# Notebook: a nanobody against a DUF3907 family protein

The target was a DUF3907 family protein from Bacillaceae, a family named for a domain of unknown function. The sequence used may be one domain of the full protein.

Target sequence: MNEFMMGTQVQRIHSFLEEVIIQLEEYLNSVTIHTLLKEKPGDRVYYEGLFSNLRRLVVYCEEGLDASASVLQHDSFKMDIAEKVLYKIYHKCIIQYYSPRYNLWFEDLRISYPEESVIRFRQEPPDCFAELLRNVEGDFHGAREDLAEFETEYRHRRLSSKG

The site was a helical surface. It offered hydrophobic residues (Phe4, Met5, Ile13, Phe16, Leu72), acidic ones (Glu18, Glu19, Asp139, Asp146) and a basic Arg12, with polar residues such as Gln11 and Asn135 among them.

The binder was a nanobody, a single antibody domain that binds through three loops, CDR1, CDR2 and CDR3. Residues are numbered sequentially along each chain.

Starting binder sequence: EVQLVESGGGLVQPGGSLRLSCTTSTSFFLIKRPGWYRQAPGKQRELVASIRFYGRTNYADSMKGRFTISRDNARNTVFLEMNNLTTEDTAVYYCNAEVFEGGLDTSDYWGQGTQVTVSS

Modelled complex:
């Protein structure tokens, strides 16, 4: 991977983060657990966990957005810094979307090509929460596919350098 | 210089369909956001649809459900499939692309436009 190709990869990931943050924040600003439970019975503790994980995901994505912007705005492109930033985004943003804390939702690994959502919930979620995750799933899938080869190669290099 | 070439416009009867194509001279890996706009006589140019690199689409409310934007990265082409057309869809349709120039800076490029006329 040369500097130009990694630079375009950071540009695409920055754009991905920018877009998903907007979607996730719009949901969090417009939907509350209080409103959901006034309209329909549901498990408050589970809903609180779902929203907590979503807020955590937003924080990680915002950190990744700032880090990727810094890489792109530096006077010279720092290849090693860009790699560390992309690796962190992969694991803190992308993987966390598919496998969040406490597995309150998770990826169904039996699905090899997502013609439908691969996200399953541990309990019945609010319909609009499930819809939100479906609406951003394409973005997270595309980003994961874009970074898959990089992450595998970078992880291998880190393990080999410890020898 | 990025160049955008539209094709697929023409005359169609109400209720008919058309497929517009826009081919770009640069790799889609540098294109943040390609899309379609239209301008009817006496009206302002308005967004029809756009698509992001990973496939997220955005449609103007009036086009939702009737128009579909898609892309072919290998051919550097974006498509607009227009169904159930009405005379109100008559306009010049422009391809647009927001392209990375370096860092986070982007520039907009426009095609010359293709005429779509819906008339019985």
């Amino acid at each position: 991977m040369n500097e130009f190709m990694m630079g375009t990869q950071v540009q695409r990931i920055h754009s991905f983060l920018e877009e998903v943050i907007i979607q996730l924040e719009e949901y969090l600003n417009s939907v509350t657990i209080h409103t959901l439970l006034k309209e329909k019975p549901g498990d408050r503790v589970y809903y609180e966990g779902l929203f907590s994980n979503l807020r955590r995901l937003v924080v990680y994505c915002e950190e990744g957005l700032d880090a990727s912007a810094s890489v792109l705005q530096h006077d010279s492109f720092k290849m090693d810094i860009a790699e560390k930033v992309l690796y962190k985004i992969y694991h803190k943003c992308i993987i966390q979307y598919y496998s969040p804390r406490y597995n309150l939702w998770f990826e169904d690994l039996r699905i090899s090509y997502p013609e439908e959502s691969v996200i399953r919930f541990r309990q019945e979620p609010p319909d609009c929460f499930a819809e939100l995750l479906r609406n951003v799933e394409g973005d997270f899938h595309g980003a994961r596919e874009d970074l898959a080869e990089f992450e595998t190669e970078y992880r291998h290099r880190r393990l080999s350098s410890k020898g | 210089e990025v160049q955008l070439v539209e094709s697929g416009g023409g005359l169609v009867q109400p209720g008919g369909s058309l497929r517009l194509s826009c081919t770009t001279s640069t790799s889609f890996f540098l294109i943040k956001r390609p899309g379609w706009y239209r301008q009817a006589p006496g009206k302002q140019r308005e967004l029809v649809a756009s698509i992001r690199f990973y496939g997220r689409t955005n449609y103007a409310d009036s086009m939702k459900g009737r128009f579909t934007i898609s892309r072919d990265n290998a051919r550097n082409t974006v498509f607009l499939e227009m169904n159930n057309l009405t005379t109100e869809d008559t306009a010049v349709y422009y391809c647009n692309a927001e392209v990375f120039e370096g860092g986070l800076d982007t520039s907009d490029y426009w095609g010359q436009g293709t005429q779509v006329t819906v008339s019985s």

In the starting model, binder Leu30 lay against target Phe4, and binder Lys32 formed a salt bridge with target Glu18. In CDR2, Arg52 paired with Glu19, Phe53 touched Arg12, Tyr54 filled a patch around Phe16 and Gly142, and Arg56 paired with Glu19 and Asp139. In CDR3, Phe100 and Gly103 met Gln11, while Leu104 sat among His14, Ala69, Leu72 and Gln73.

None of these structures or effects has been tested at the bench; all are model-based predictions.

## Lys32Gln and Tyr54Asp

This design combined a CDR1 mutation, Lys32Gln, with a CDR2 mutation, Tyr54Asp. It was predicted to bind much more weakly, and the incumbent stayed. Lys32 had touched target Ser15 and paired with Glu18; Tyr54 had covered Phe16, Gly142, Ala143 and Asp146, with a hydrogen bond to Asp146. The model found no reliable placement for the new binder. Glutamine has no charge to offer Glu18, and aspartate brings a negative charge towards Asp146, so either change may have contributed.

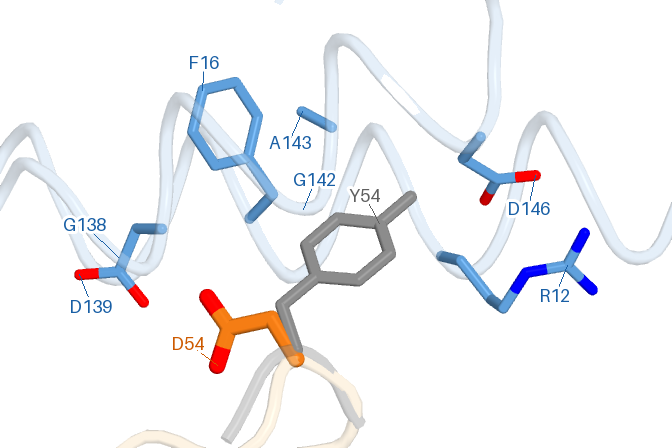
Close-up of Tyr54Asp, laid onto the earlier design's pose, near target Arg12, Phe16, Asp139 and Asp146; the old side chain is gray, the new one orange and the target's residues blue. Here and below, any dashes link polar atoms that lie close in one sampled model; the text counts only contacts that most of the models share.

## Arg52Pro and Phe53Leu

Two neighboring CDR2 residues changed together. The pair was computed to be strongly unfavorable, leaving the incumbent in place. Arg52 had packed against target Glu19 and formed a salt bridge with it, while Phe53 had rested on Arg12. With the mutations, the predicted complex could not be trusted at any contact. Proline cannot replace arginine's positive charge, which probably mattered beside Glu19, but the separate effect of Phe53Leu stayed unknown.

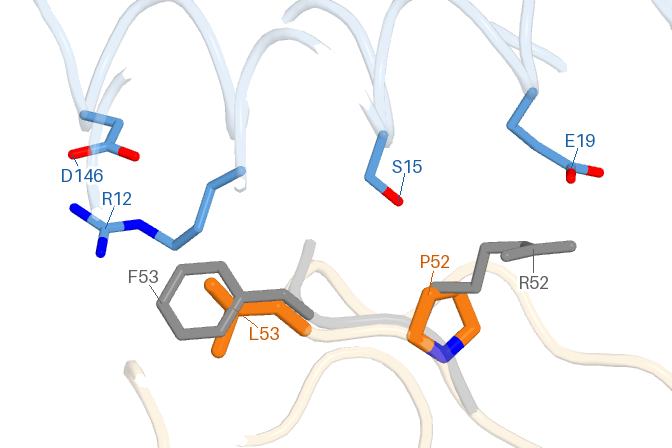
Close-up of Arg52Pro and Phe53Leu, laid onto the earlier design's pose, with target Arg12, Ser15, Glu19 and Asp146.

## Arg56Tyr and Phe100Leu

Here Arg56Tyr in CDR2 was joined by Phe100Leu in CDR3. Predicted affinity decreased sharply, and the incumbent was kept. Arg56 had been the busiest polar residue of the interface: it packed on target Glu19 and Gln23, formed salt bridges with Glu19 and Asp139, and hydrogen-bonded to the backbone of Asn135. Phe100 had packed on Gln11. No dependable pose emerged for the variant. Tyrosine is large but uncharged, so the lost salt bridges are a likely part of the cause; the share due to Phe100Leu cannot be separated.

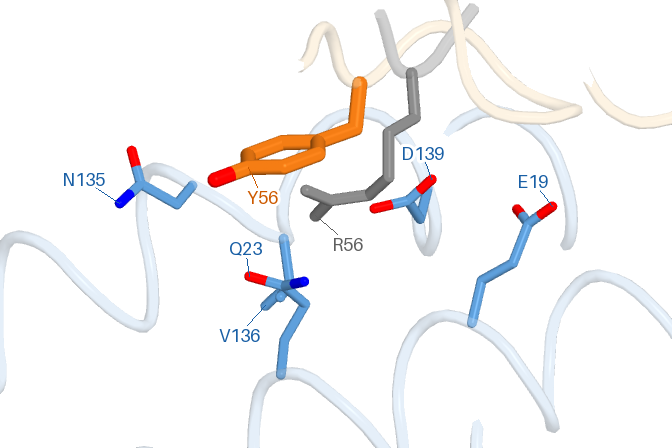
Close-up of Arg56Tyr with target Glu19, Gln23, Asn135, Val136 and Asp139.

## Tyr54Asp and Arg56Leu

Both mutations fell in CDR2, and Tyr54Asp appeared with a new partner. The design was expected to be hurt badly, so the incumbent did not change. Tyr54 had supplied the broad contact around target Phe16 and Gly142 and the hydrogen bond to Asp146; Arg56 had supplied the salt bridges to Glu19 and Asp139. Again the prediction gave no pose worth reading for contacts. Together the mutations removed an aromatic ring and a positive charge from a partly acidic surface, which plausibly explains the loss without dividing the blame.

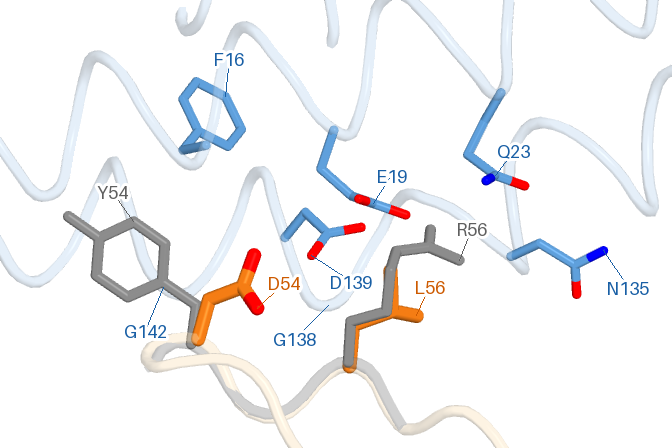
Close-up of Tyr54Asp and Arg56Leu, laid onto the earlier design's pose, with target Phe16, Glu19, Asn135, Asp139 and Gly142.

## Arg52Lys and Phe53Ala

This CDR2 pair kept a positive charge at position 52 and cut the side chain at 53 to a methyl group. It was predicted to bind far more weakly, and the incumbent remained. Before the change, Arg52 paired with target Glu19 and Phe53 packed on Arg12; afterwards, neither contact could be assigned with confidence. Since lysine keeps the charge, loss of charge cannot be the explanation here. Alanine offers little surface to Arg12, a possible factor, though the pair was never split.

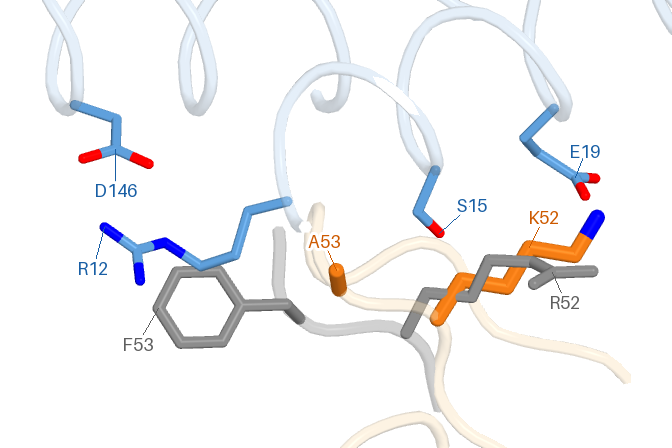
Close-up of Arg52Lys and Phe53Ala, laid onto the earlier design's pose, with target Arg12, Ser15, Glu19 and Asp146.

## Leu104Val

A single CDR3 mutation shortened a hydrophobic side chain. It was computed to be unfavorable, and the incumbent stood. Leu104 had packed on target His14, Ala69, Leu72 and Gln73; Val104 kept only His14 and Ala69. Elsewhere, binder Arg56 lost its packing on Gln23. Valine is smaller than leucine, so it probably filled this patch less completely.

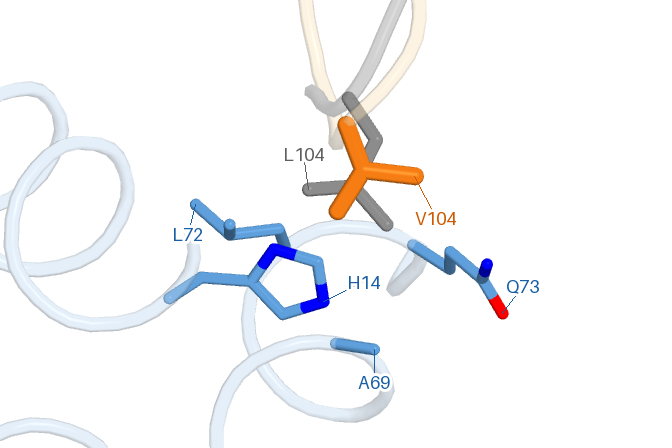
Close-up of Leu104Val with target His14, Ala69, Leu72 and Gln73.

## Asp105Gly and Ser107Ala

Two further CDR3 residues were changed together. The design was predicted to bind more tightly and became the new incumbent. Neither residue had a steady contact with the target before or after. The gains appeared elsewhere: the backbone of binder Phe29 hydrogen-bonded to target Arg12, and Phe100 packed on Arg12 and Ser15. The contacts do not show how the mutations produced these changes, nor which of the two mattered.

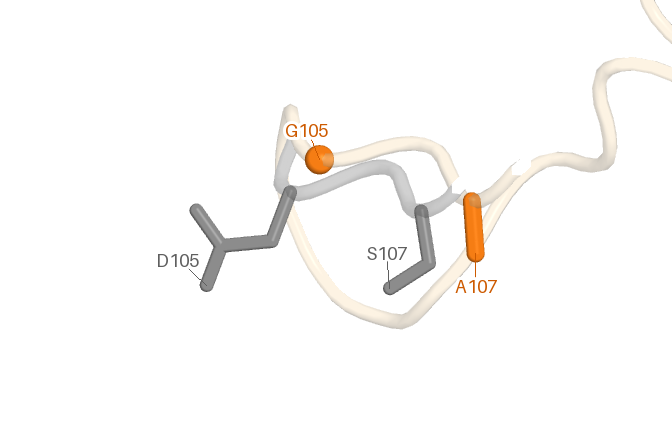
Close-up of Asp105Gly and Ser107Ala, with no target residue close enough to be drawn.

## Phe53Val

This mutation replaced an aromatic CDR2 residue with a smaller, branched one. Predicted affinity increased, and the design took over as incumbent. Phe53 had packed on target Arg12 and Ser15; Val53 kept Arg12 alone. Around it, binder Lys32 gained packing on Ser15 and Tyr54 gained Ile13, while Phe100 lost Ser15. The exchange of contacts was mixed and does not clearly account for the improvement, but the large aromatic ring was evidently not required by the model here.

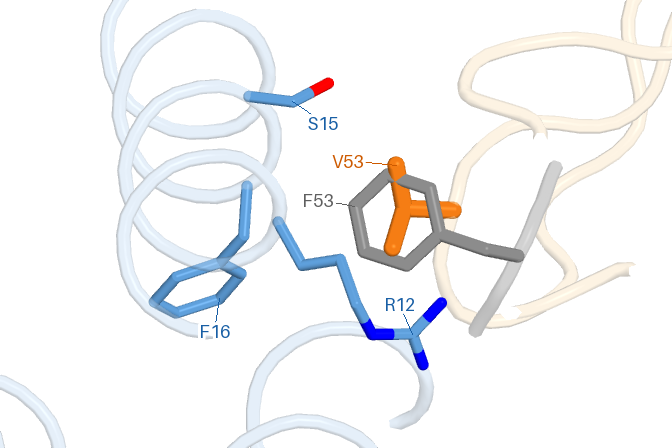
Close-up of Phe53Val with target Arg12, Ser15 and Phe16.

## Arg56Asn and Gly102Phe

Arg56Asn in CDR2 was tried with Gly102Phe in CDR3. The combination was computed to be highly unfavorable, and the incumbent held. Arg56 had packed on target Gln23 and Asp139, with a salt bridge to Asp139 and a hydrogen bond to the backbone of Asn135. Asn56 made only marginal contact with Asn135, Gly138 and Asp139. Phe102 reached target Phe77, where Gly102 had made only slight contact with Gln11, and the binder shifted. Arg52 now paired with Asp139, but the Phe29 backbone hydrogen bond to Arg12 was lost. Asparagine is shorter and uncharged, which probably weakened the grip on Asp139; the part played by Phe102 is unresolved.

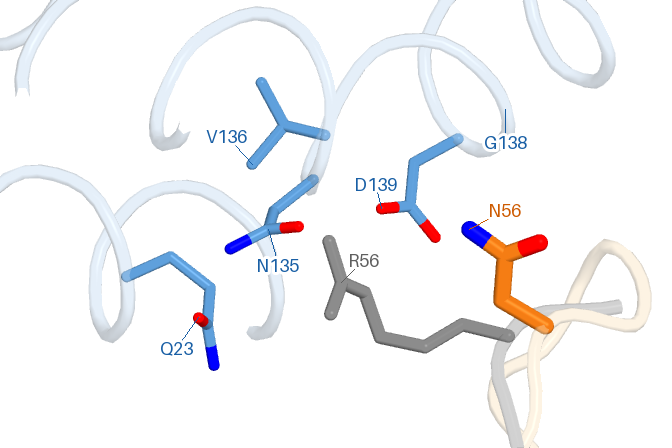
Close-up of Arg56Asn with target Gln23, Asn135, Val136, Gly138 and Asp139.

## Tyr54Thr and Gly103Tyr

A CDR2 residue became smaller while a CDR3 glycine became large. The design was predicted to lose much of its affinity, so the incumbent was retained. Tyr54 had packed on target Ile13, Phe16, Gly142, Ala143 and Asp146 and hydrogen-bonded to Asp146; the backbone of Gly103 had hydrogen-bonded to Gln11. The variant's pose was too uncertain to interpret. Threonine lacks the aromatic ring that covered this patch, a likely but not isolated cause.

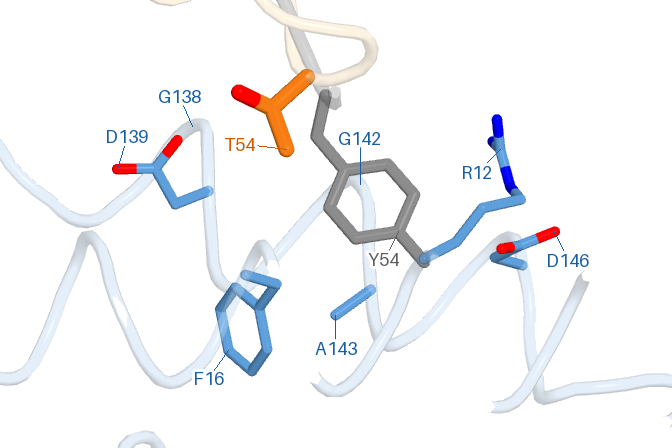
Close-up of Tyr54Thr, laid onto the earlier design's pose, with target Arg12, Phe16, Asp139, Gly142 and Asp146.

## Leu30Thr and Arg56Thr

Threonine was placed at two positions, one in CDR1 and one in CDR2. This was expected to hurt binding severely, and the incumbent was unchanged. Leu30 had packed on target Phe4 and Thr8, and Arg56 had held Asp139 and the Asn135 backbone. The model could not place the new binder convincingly. Threonine is less hydrophobic than leucine and lacks arginine's charge, so both sites may have suffered.

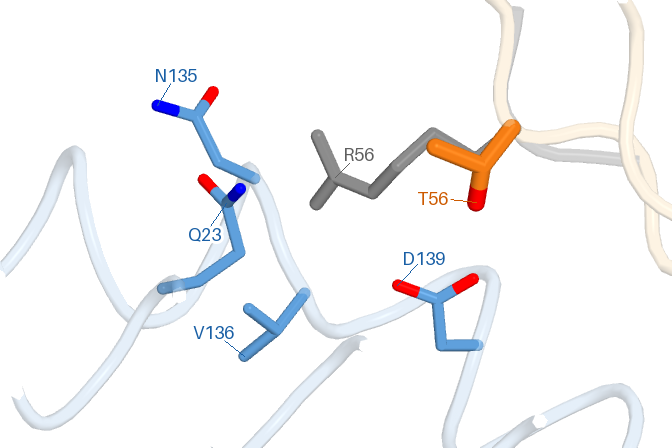
Close-up of Arg56Thr, laid onto the earlier design's pose, with target Gln23, Asn135, Val136 and Asp139.

## Leu30Ser

Here CDR1 position 30 was changed alone, to a small polar residue. Predicted affinity decreased greatly, and the incumbent stayed. Leu30 had packed on target Phe4 and Thr8; Ser30 kept only a faint touch on Thr8. The pose moved, and neighboring Phe29 also lost its packing on Thr8. Serine probably offers too little hydrophobic surface for Phe4.

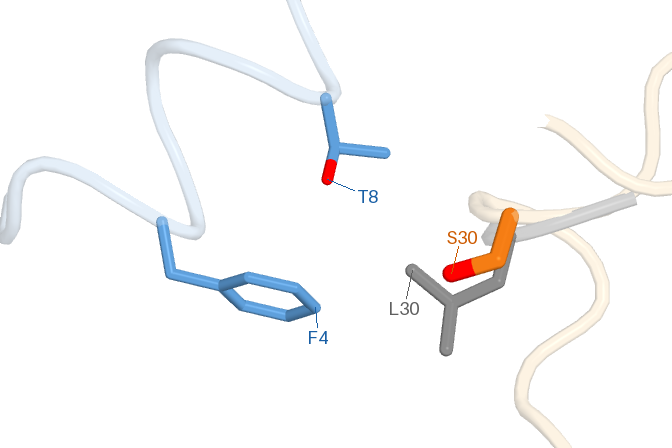
Close-up of Leu30Ser with target Phe4 and Thr8.

## Lys32Tyr and Glu101Leu

Charged residues in CDR1 and CDR3 were replaced by an aromatic and an aliphatic one. The design was predicted to bind more weakly, and the incumbent was kept. Lys32 had packed on target Ser15 and paired with Glu18, and the backbone of Glu101 had hydrogen-bonded to Gln11. The variant adopted a different pose: Tyr32 hydrogen-bonded to Tyr90 and packed on Ile95 and Arg144, while Leu101 came only loosely near Ser99. Tyrosine cannot replace lysine's charge opposite Glu18, which may have helped dislodge the original pose, but the two mutations were not separated.

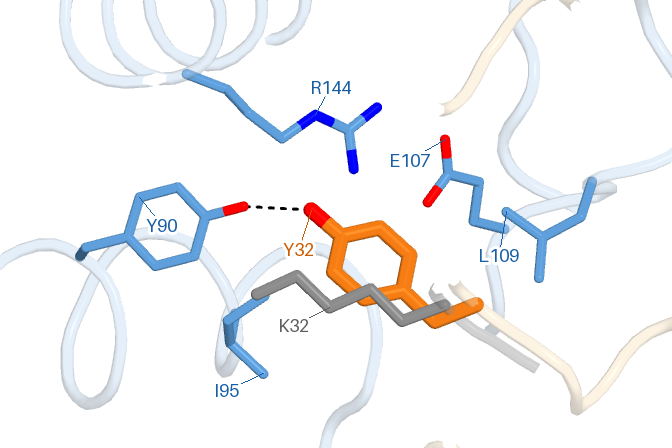
Close-up of Lys32Tyr, with the old binder laid onto the new pose, and target Tyr90, Ile95, Glu107, Leu109 and Arg144.

## Leu30Ala

Position 30 was again changed alone, this time to a small nonpolar residue. The mutation was computed to be strongly unfavorable; the incumbent did not move. Leu30's packing on target Phe4 and Thr8 had no trustworthy counterpart in the new model. Alanine is nonpolar but much smaller than leucine, suggesting that size mattered here as well as polarity.

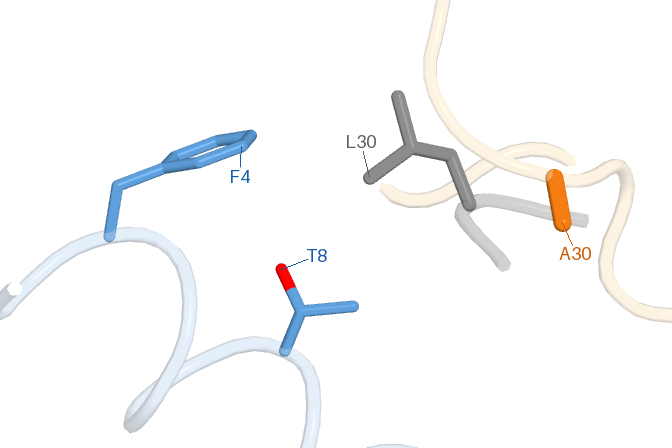
Close-up of Leu30Ala, laid onto the earlier design's pose, with target Phe4 and Thr8.

## Leu30Phe and Pro34Ile

Leu30Phe enlarged the CDR1 contact residue, and Pro34Ile changed a nearby residue in the same loop. The design was predicted to bind more tightly and replaced the incumbent. Leu30 had packed on target Phe4 and Thr8; Phe30 covered both and added Met5. Pro34 had no steady target contact, and neither did Ile34. Arg56 gained packing on Glu19 and a hydrogen bond to Asn135, while Arg52 lost its packing on Glu19. The larger aromatic surface of Phe30 plausibly helped, though Pro34Ile may also have contributed.

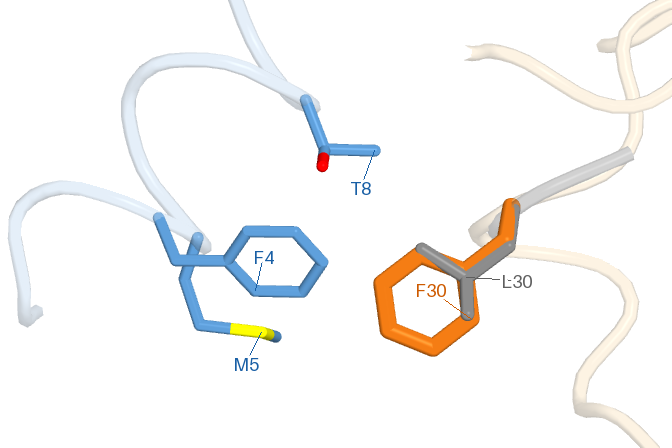
Close-up of Leu30Phe with target Phe4, Met5 and Thr8.

## The overall best design

The last design was the overall best. It carried Leu30Phe, Pro34Ile, Phe53Val, Asp105Gly and Ser107Ala, and its predicted affinity was far better than the starting binder's.

Final binder sequence: EVQLVESGGGLVQPGGSLRLSCTTSTSFFFIKRIGWYRQAPGKQRELVASIRVYGRTNYADSMKGRFTISRDNARNTVFLEMNNLTTEDTAVYYCNAEVFEGGLGTADYWGQGTQVTVSS

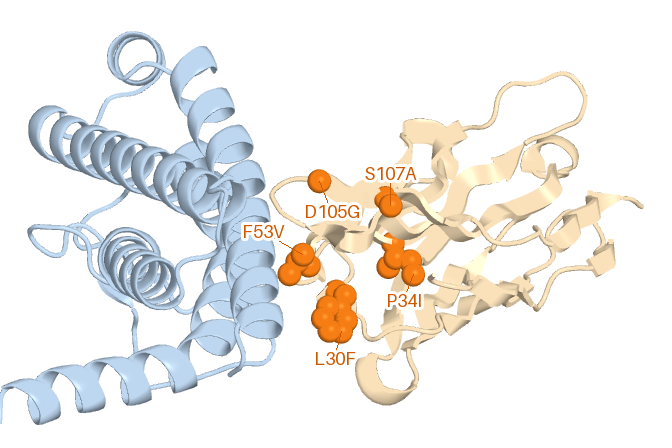
The whole final complex, with the target pale blue, the binder pale orange and the side chains that differ from the start shown as orange spheres.

## What this target wants from a binder

The predictions favor a large hydrophobic side chain at binder position 30, facing target Phe4 and Thr8. Serine and alanine each failed there alone, while phenylalanine did well alongside Pro34Ile. They also favor leucine at 104, against His14, Ala69, Leu72 and Gln73; valine alone was worse.

At position 56, arginine suits Glu19, Asp139 and the Asn135 backbone. Tyrosine, leucine, asparagine and threonine all accompanied large losses, though always with a second mutation. The same caution applies to tyrosine at 54, which covers Phe16 and Gly142 and bonds to Asp146, and to lysine at 32, which pairs with Glu18. Arginine at 52 is worth keeping beside Glu19, but its own importance was never isolated.

Position 53 accepts valine against Arg12; the failures of leucine and alanine came with changes at 52. In CDR3, the backbones of Glu101 and Gly103 both hydrogen-bond to Gln11 in the final model, so changes there call for care. Glycine at 105 and alanine at 107 were favorable as a pair, for reasons the contacts leave open.

Overall, the predictions advise against shrinking the hydrophobic contacts at 30 and 104, removing positive charge opposite the acidic residues, or placing aspartate at 54 near Asp146.